# Design review: an 81-residue minibinder against the Prp protease

The surface in question is a patch of the ribosomal processing cysteine protease Prp from Lactobacillaceae, which trims ribosomal protein L27 in bacteria of this kind. The binder covers the target's loop from H22 to G29, the helical stretch from Q30 to D50, and a strand edge around V58, I60 and M68. The patch is mixed: acidic at D31, D50 and E62, basic at K49, and greasy at I42, I45, I60 and M68.

Target sequence: MIKAIFFQDQNSNFSSFSITGHAESGPYGQDIVCAAVSGLSITIINGLKDIANDNPQVIIDEDNGGLMKVDKLSSQHDTQILLETFYNGIADMAESYPKNLTLKLKTQ

The binder meets this patch with two helices and the loop between them. In the starting model, the binder's D11 hydrogen-bonded to the target's backbone from G29 to I32, F39 sat among S38, I42 and M68, and R33, E35, R45 and K50 made salt bridges.

Starting binder: GMTEQEPRAEDIFQALSIYVSLIKGLLERGIFREEQLRFYEAEVRVYERKIEELHGVSPEYLEAAKRKLEELKALVEEYRQ

Predicted structure:
Amino acid sequence: MIKAIFFQDQNSNFSSFSITGHAESGPYGQDIVCAAVSGLSITIINGLKDIANDNPQVIIDEDNGGLMKVDKLSSQHDTQILLETFYNGIADMAESYPKNLTLKLKTQ
Amino acid sequence: GMTEQEPRAEDIFQALSIYVSLIKGLLERGIFREEQLRFYEAEVRVYERKIEELHGVSPEYLEAAKRKLEELKALVEEYRQ
């Protein structure tokens, strides 16, 4: 099971997100969904740096089933538009592939 | 189980094909990022293990997955520059 978790502050600004479980075995479609989520994540990170001029902290840890964590997202408009777009894309995938991907939204 | 091995090999092949397409895009644009390199190096190791764990698949499915992994490894090496 791939787990995507997004964190928002009290102003509804995304401050971080994490993607875990990509190294684990799972039901059919697990690897395809993982690759799609990872590819979208990498694309968004590039957009944050190149388009939004943000400097997020990116952590990749292959232990314990894999982890990608993106921290220190700024509250600036361009960053938040990218993150809202990303969140909506992940939500659509989780609805389409509920056996492979879960999405959670947490505040602080 | 044994009944899931060929669908699992196909799932691995398609995931690797996605990664190959993505890193090719980075190479075409001449974009290097250390976190991108680290991500793909980790994925190569993950998929080496997943392919080793496949059992009872026809040689055709197994070879397709292995060839795609080798393609990814070559692109990761090129990306490292």

Structures and binding changes alike were predicted by computer, and no measurement has confirmed them. Each round below was compared with the working design, meaning the best version so far.

## Round 1: L to Y at position 22, E to S at position 43

Binding with these two changes was predicted to be worse than that of the working design, which stayed as it was. L22, on helix 1, only grazed the target's G39, while E43, on helix 2, hydrogen-bonded to H22. The variant's pose was too uncertain to show new contacts. A bulky Y beside G39 may have been hard to fit, but the loss of E43 could equally have mattered.

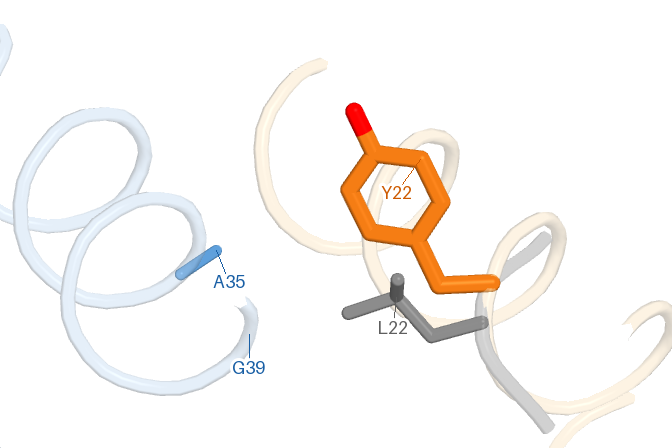
Y to replace L at position 22 of the binder, near the target's A35 and G39, laid onto the earlier pose; the old side chain is gray, the new one orange and the target's residues blue. Each close-up shows one of several predicted models, with close polar atoms joined by dashes; the description keeps to bonds found in a majority of the models.

## Round 2: Y to T at position 47

With this single change, the target was predicted to find the binder a looser partner, so Y47 was kept. On helix 2, Y47 lay against the target's D31 and hydrogen-bonded to it. No reliable pose emerged for T47. T keeps a hydroxyl but is much smaller and has no ring, so it probably could not cover D31 in the same way.

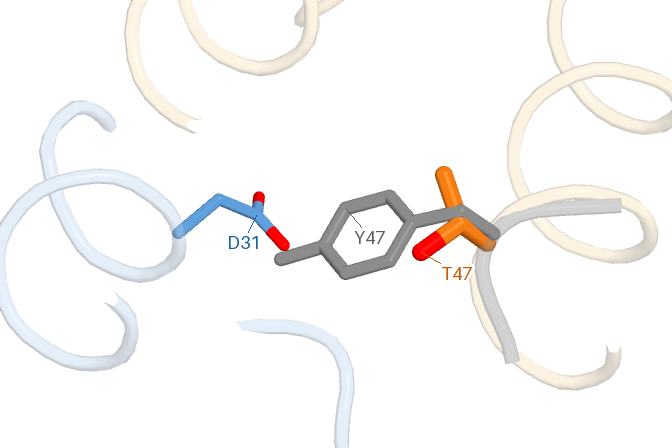
Y to T at position 47 of the binder, beside the target's D31, laid onto the earlier pose.

## Round 3: D to W at position 11, R to Y at position 33

The computed result for this pair was weaker binding to the target, and neither change was carried forward. D11, on helix 1, hydrogen-bonded to the backbone of the target's G29, Q30, D31 and I32, despite sitting near the like charge of D31. R33, in the loop, hydrogen-bonded to N46 and paired with D50. The new contacts could not be modelled with confidence. W has no carboxylate and Y no positive charge, so both sets of polar contacts were probably weakened, in shares this round cannot separate.

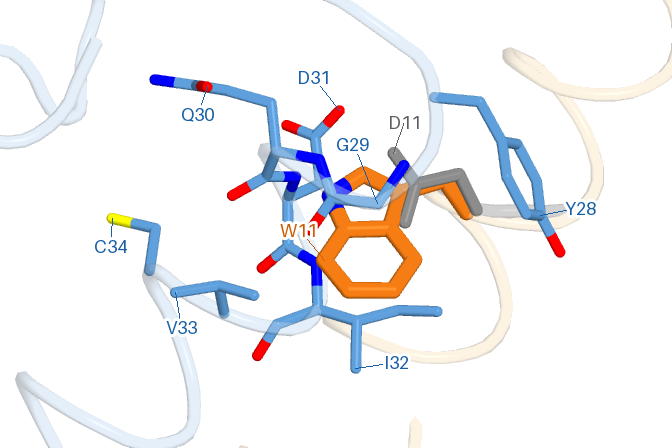
D to W at position 11 of the binder, facing the target's stretch from Y28 to C34, laid onto the earlier pose.

## Round 4: R to S at position 8, K to Y at position 50

Predicted binding was again worse than that of the working design, which was left unchanged. R8, on helix 1, made only slight contact with the target's Y28. K50, on helix 2, did more, resting on A23 and forming a salt bridge with D31. The variant gave no dependable pose. Y carries no positive charge to offer D31, which may explain much of the drop, though R8 changed too.

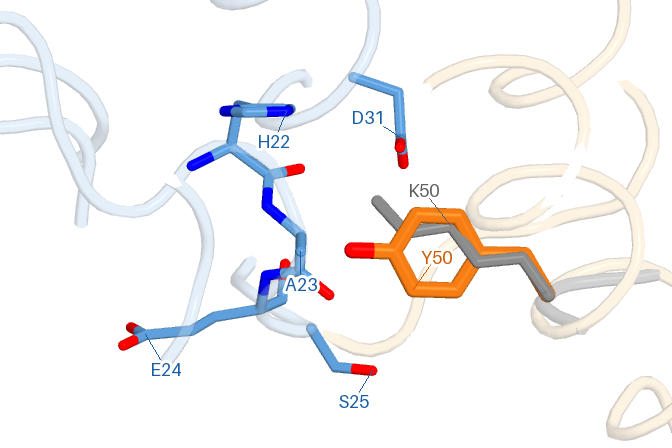
K to Y at position 50 of the binder, near the target's H22, A23, E24, S25 and D31, laid onto the earlier pose.

## Round 5: L to I at position 26, R to E at position 33, K to H at position 50

The target was expected to find this triple variant a looser partner, and the working design stood. L26, late in helix 1, was at the margin of the interface near N46. R33 paired with the target's D50, and K50 with D31. The model did not settle on new contacts. An E at position 33 would put a negative charge near D50, and H is usually a weaker positive partner than K, so lost charge pairing is a plausible cause.

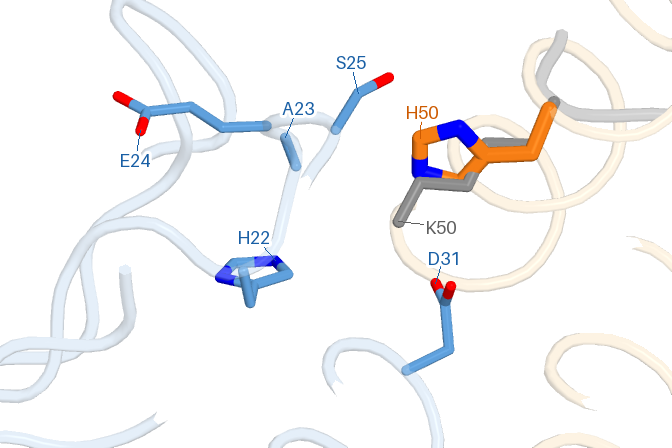
K to H at position 50 of the binder, near the target's H22, A23, E24, S25 and D31, laid onto the earlier pose.

## Round 6: Q to L at position 36, F to Q at position 39, Y to H at position 47

Computed for these three changes together was weaker binding, and none was kept. All three positions are on helix 2. Q36 touched the target's I42 and hydrogen-bonded to N46, F39 filled the space by S38, I42 and M68, and Y47 engaged D31. The new pose could not be trusted. A polar Q among the target's greasy side chains is a likely cost, but the round does not isolate it.

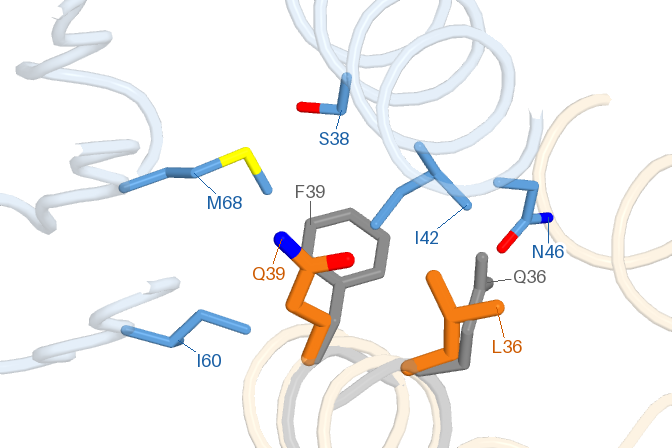
Q to L at position 36 and F to Q at position 39 of the binder, near the target's S38, I42, N46, I60 and M68, laid onto the earlier pose.

## Round 7: E to A at position 35, F to L at position 39

This pair, too, was predicted to bind worse than the working design, which remained in place. E35, at the start of helix 2, formed a salt bridge with the target's K49 and lay against V58. F39 touched S38, I42 and M68. The variant's contacts could not be read with confidence. A cannot pair with K49, and L is smaller than F, so either change might have contributed.

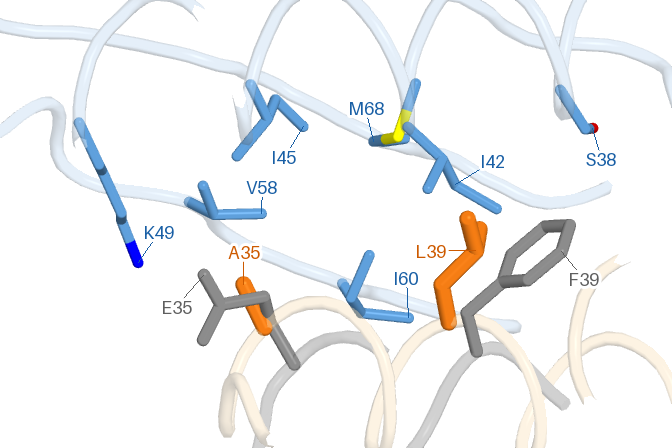
E to A at position 35 and F to L at position 39 of the binder, near the target's S38, I42, I45, K49, V58, I60 and M68.

## Round 8: Q to M at position 36, V to F at position 46, E to S at position 53

The target was predicted to find this variant an unchanged partner, so the working design was not replaced. M36 gave up the hydrogen bond to the target's N46 but touched I45 as well as I42. F46 reached H22 in addition to A23, while position 53 had no steady contact before or after. Y19, L22 and R33 also picked up contacts. The greasy gains may have been offset by the lost hydrogen bond.

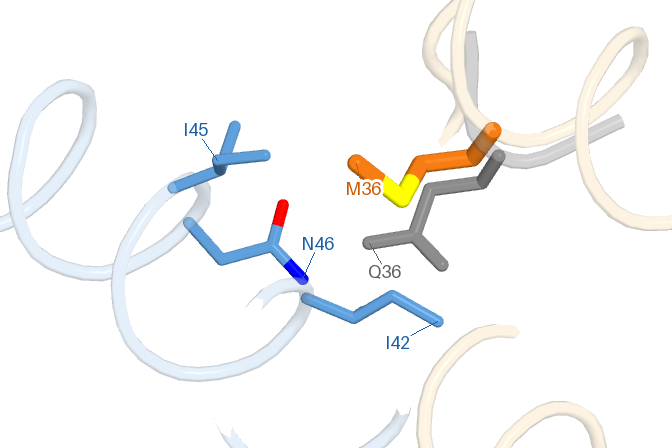
Q to M at position 36 of the binder, near the target's I42, I45 and N46.

## Round 9: A to K at position 15, E to V at position 53

Computed for this pair was weaker binding to the target, and both changes were dropped. A15, on helix 1, sat directly against the target's D31, while E53 made no steady contact. No firm pose was available for the variant. K might have been expected to attract D31, but its long side chain may have been too large for a place that A filled closely.

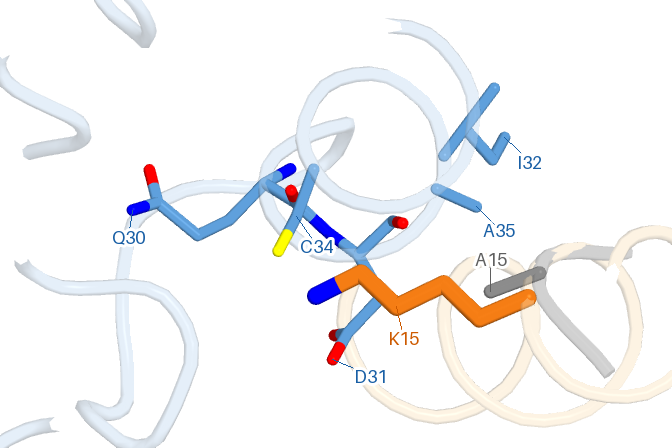
A to K at position 15 of the binder, near the target's Q30, D31, I32, C34 and A35, laid onto the earlier pose.

## Round 10: P to E at position 7

Binding with this one change was predicted to be better than that of the working design, and E7 was carried forward. Position 7, near the start of helix 1, touched the target's Y28 both before and after. Elsewhere, the binder's K50 gained a hydrogen bond to the backbone of E24. That may have helped, but the contacts at position 7 itself do not explain the gain.

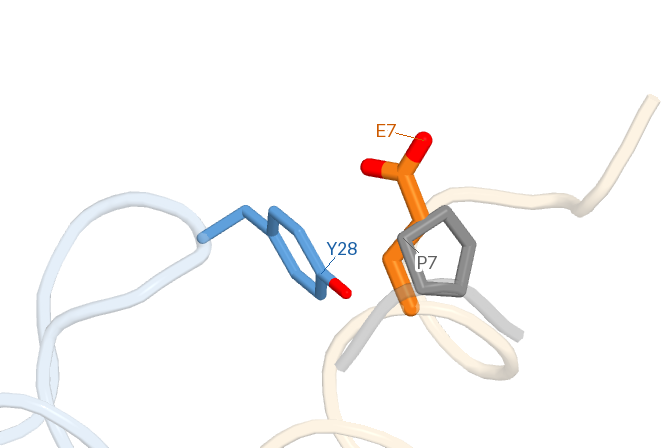
P to E at position 7 of the binder, beside the target's Y28.

## Round 11: E to D at position 43, Y to F at position 47

The target was predicted to find this pair a far looser partner, and the working design, now with E7, was retained. E43 hydrogen-bonded to the target's H22, and Y47 both touched D31 and hydrogen-bonded to it. The variant had no trustworthy pose. The changes look mild, but D is shorter than E and F has no hydroxyl, so both hydrogen bonds were probably at risk.

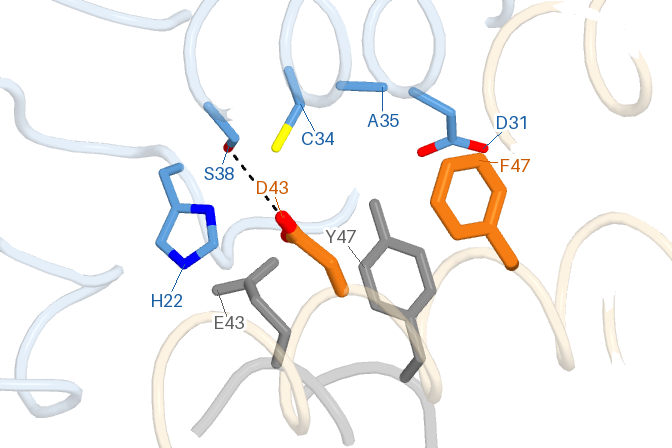
E to D at position 43 and Y to F at position 47 of the binder, near the target's H22, D31, C34, A35 and S38.

## Round 12: L to I at position 22, Q to M at position 36, R to E at position 38

Computed for this trio was tighter binding to the target, and all three changes joined the working design. I22 made firmer contact with the target's G39 and reached I42. M36 again traded the N46 hydrogen bond for contact with I42 and I45, and E38 settled on I60, where R38 had only brushed V58 and I60. F39 also reached I60, and K50 hydrogen-bonded to the backbone of H22. Closer greasy contact is the likeliest reason, though no single change can claim it.

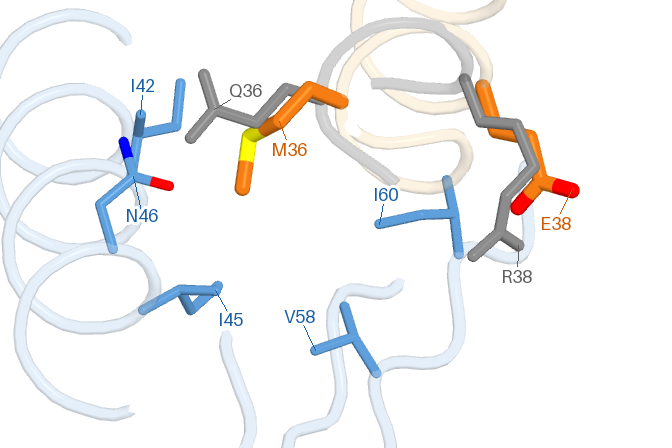
Q to M at position 36 and R to E at position 38 of the binder, near the target's I42, I45, N46, V58 and I60.

## Round 13: G to M at position 1, E to M at position 7, F to L at position 39

Predicted binding was worse than that of the working design, so all three changes were set aside. Position 1 had no steady contact in either version, and M7 still touched the target's Y28. L39 kept I42, I60 and M68 but lost S38. The smaller L probably filled the space less fully than F, although the change at position 7 may also have counted.

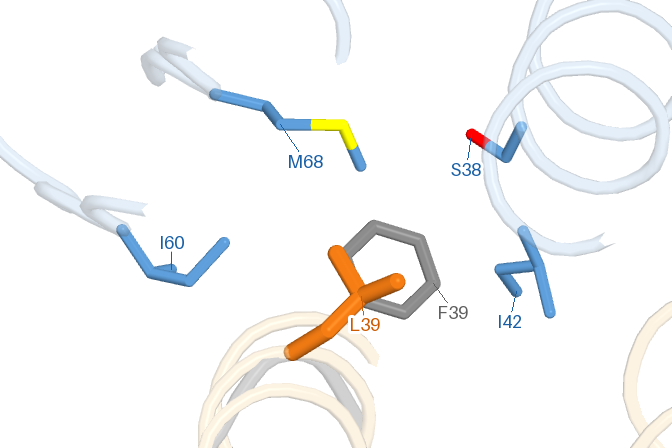
F to L at position 39 of the binder, near the target's S38, I42, I60 and M68.

## Round 14: V to E at position 46

With E46, the target was predicted to find the binder a looser partner, and V46 stayed. This helix 2 residue lay against the target's A23 in both versions, so the contact itself survived. The likely cost was placing a charge against a small, greasy side chain that offers it no partner.

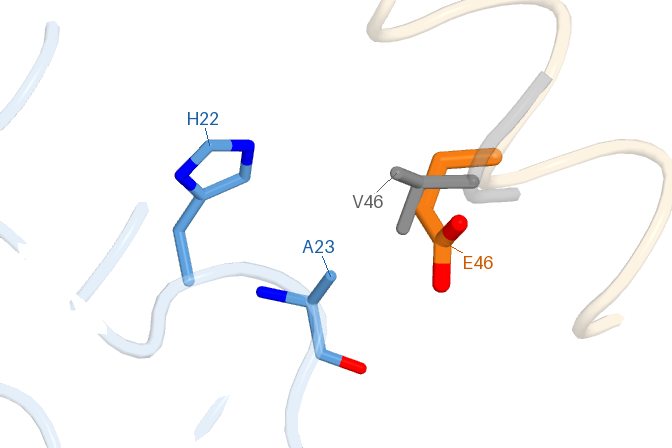
V to E at position 46 of the binder, near the target's H22 and A23.

## Round 15: E to N at position 35

Computed for this single change was weaker binding to the target, and E35 was kept. N35 still touched the target's V58, but the salt bridge with K49 was gone. N is uncharged and shorter than E, so the lost charge pairing is the natural explanation.

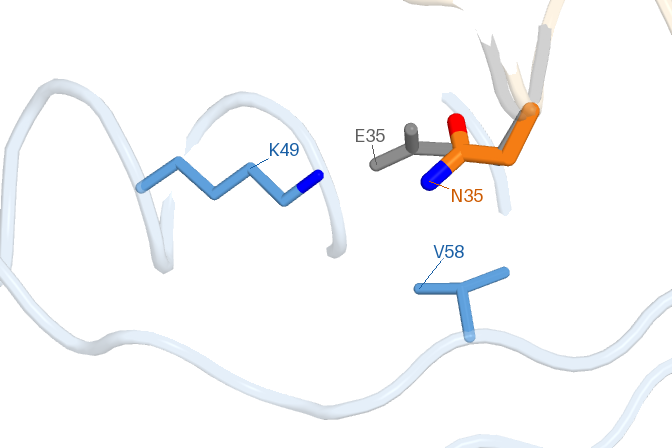
E to N at position 35 of the binder, near the target's K49 and V58.

## Round 16: E to N at position 7, A to G at position 42

Binding was predicted to be on par with that of the working design, which was not replaced. N7 kept its contact with the target's Y28. On helix 2, G42 only skimmed E62, where A42 had lain against it. Neither shift was large, which fits the flat result.

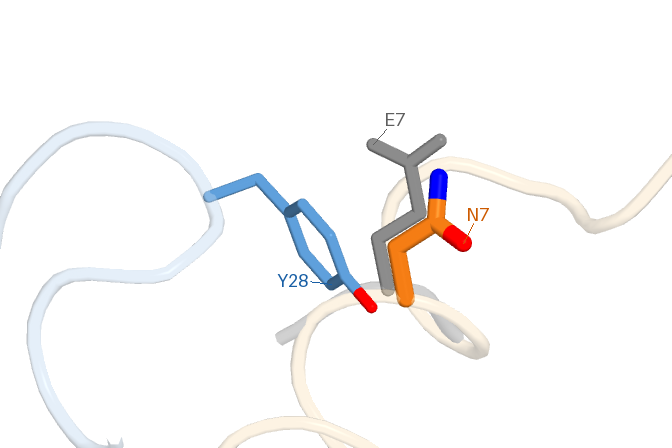
E to N at position 7 of the binder, beside the target's Y28.

## Round 17: I to R at position 12, Q to E at position 14

The target was predicted to find this pair a tighter partner, and both changes were carried forward. On helix 1, I12 had scarcely touched the target's D31, whereas R12 formed a salt bridge with it. E14 stayed against I32, as Q14 had, while Y47 lost its hydrogen bond to D31. The new charge pair probably outweighed that loss, though the part played by E14 is unresolved.

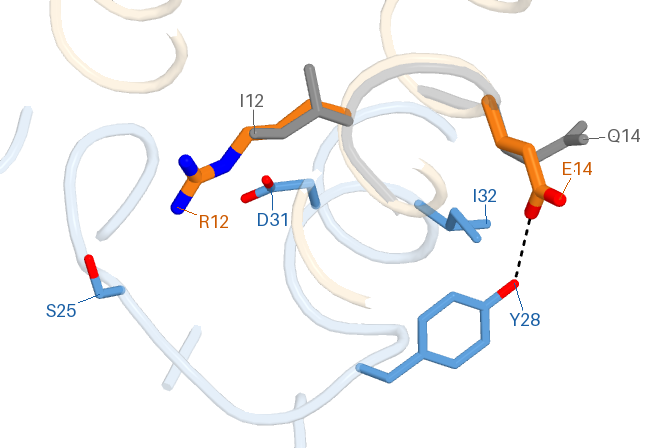
I to R at position 12 and Q to E at position 14 of the binder, near the target's S25, Y28, D31 and I32.

## The design that came out

The working design after round 17 was the best overall, and was predicted to bind far better than the start. It carries E7, R12, E14, I22, M36 and E38, and its interface was modelled with confidence.

Final binder: GMTEQEERAEDRFEALSIYVSIIKGLLERGIFREEMLEFYEAEVRVYERKIEELHGVSPEYLEAAKRKLEELKALVEEYRQ

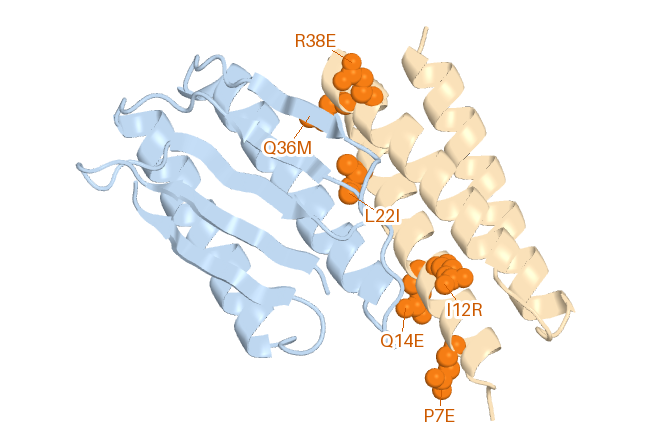
The whole final complex, with the target pale blue, the binder pale orange, and the side chains that differ from the start shown as orange spheres.

## What this target wants from a binder

The predictions favor meeting the target's charges with opposite ones. E35 is the clearest case: N alone was predicted to weaken binding, and A did so alongside another change. Around D31, positive side chains at positions 12 and 50 are favored, but K at position 15 was not, perhaps because space is tight there. R33, facing D50, is worth keeping, though it was only ever changed in company. D11 is the exception to simple charge matching, since its hydrogen bonds to the target's backbone appear to repay its closeness to D31.

The greasy center around I42, I45, I60 and M68 favors F at position 39, where L and Q appeared only in weaker combinations. M at position 36 and I at position 22 look suitable, but their gain came in a shared round, and M36 was also part of a variant that came out level. Position 46, against A23, should stay uncharged.

Y47 deserves care. T alone was predicted to weaken binding, and H and F appeared only in weaker combinations, yet the final model holds Y47 against D31 without the hydrogen bond. E43 is also best left alone, on less certain evidence. At position 7, E was predicted to improve on P for reasons the contacts do not show. Above all, the predictions advise against losing a charge partner, putting polar groups in the greasy center, or crowding the helix 1 face that lies against D31 and G39.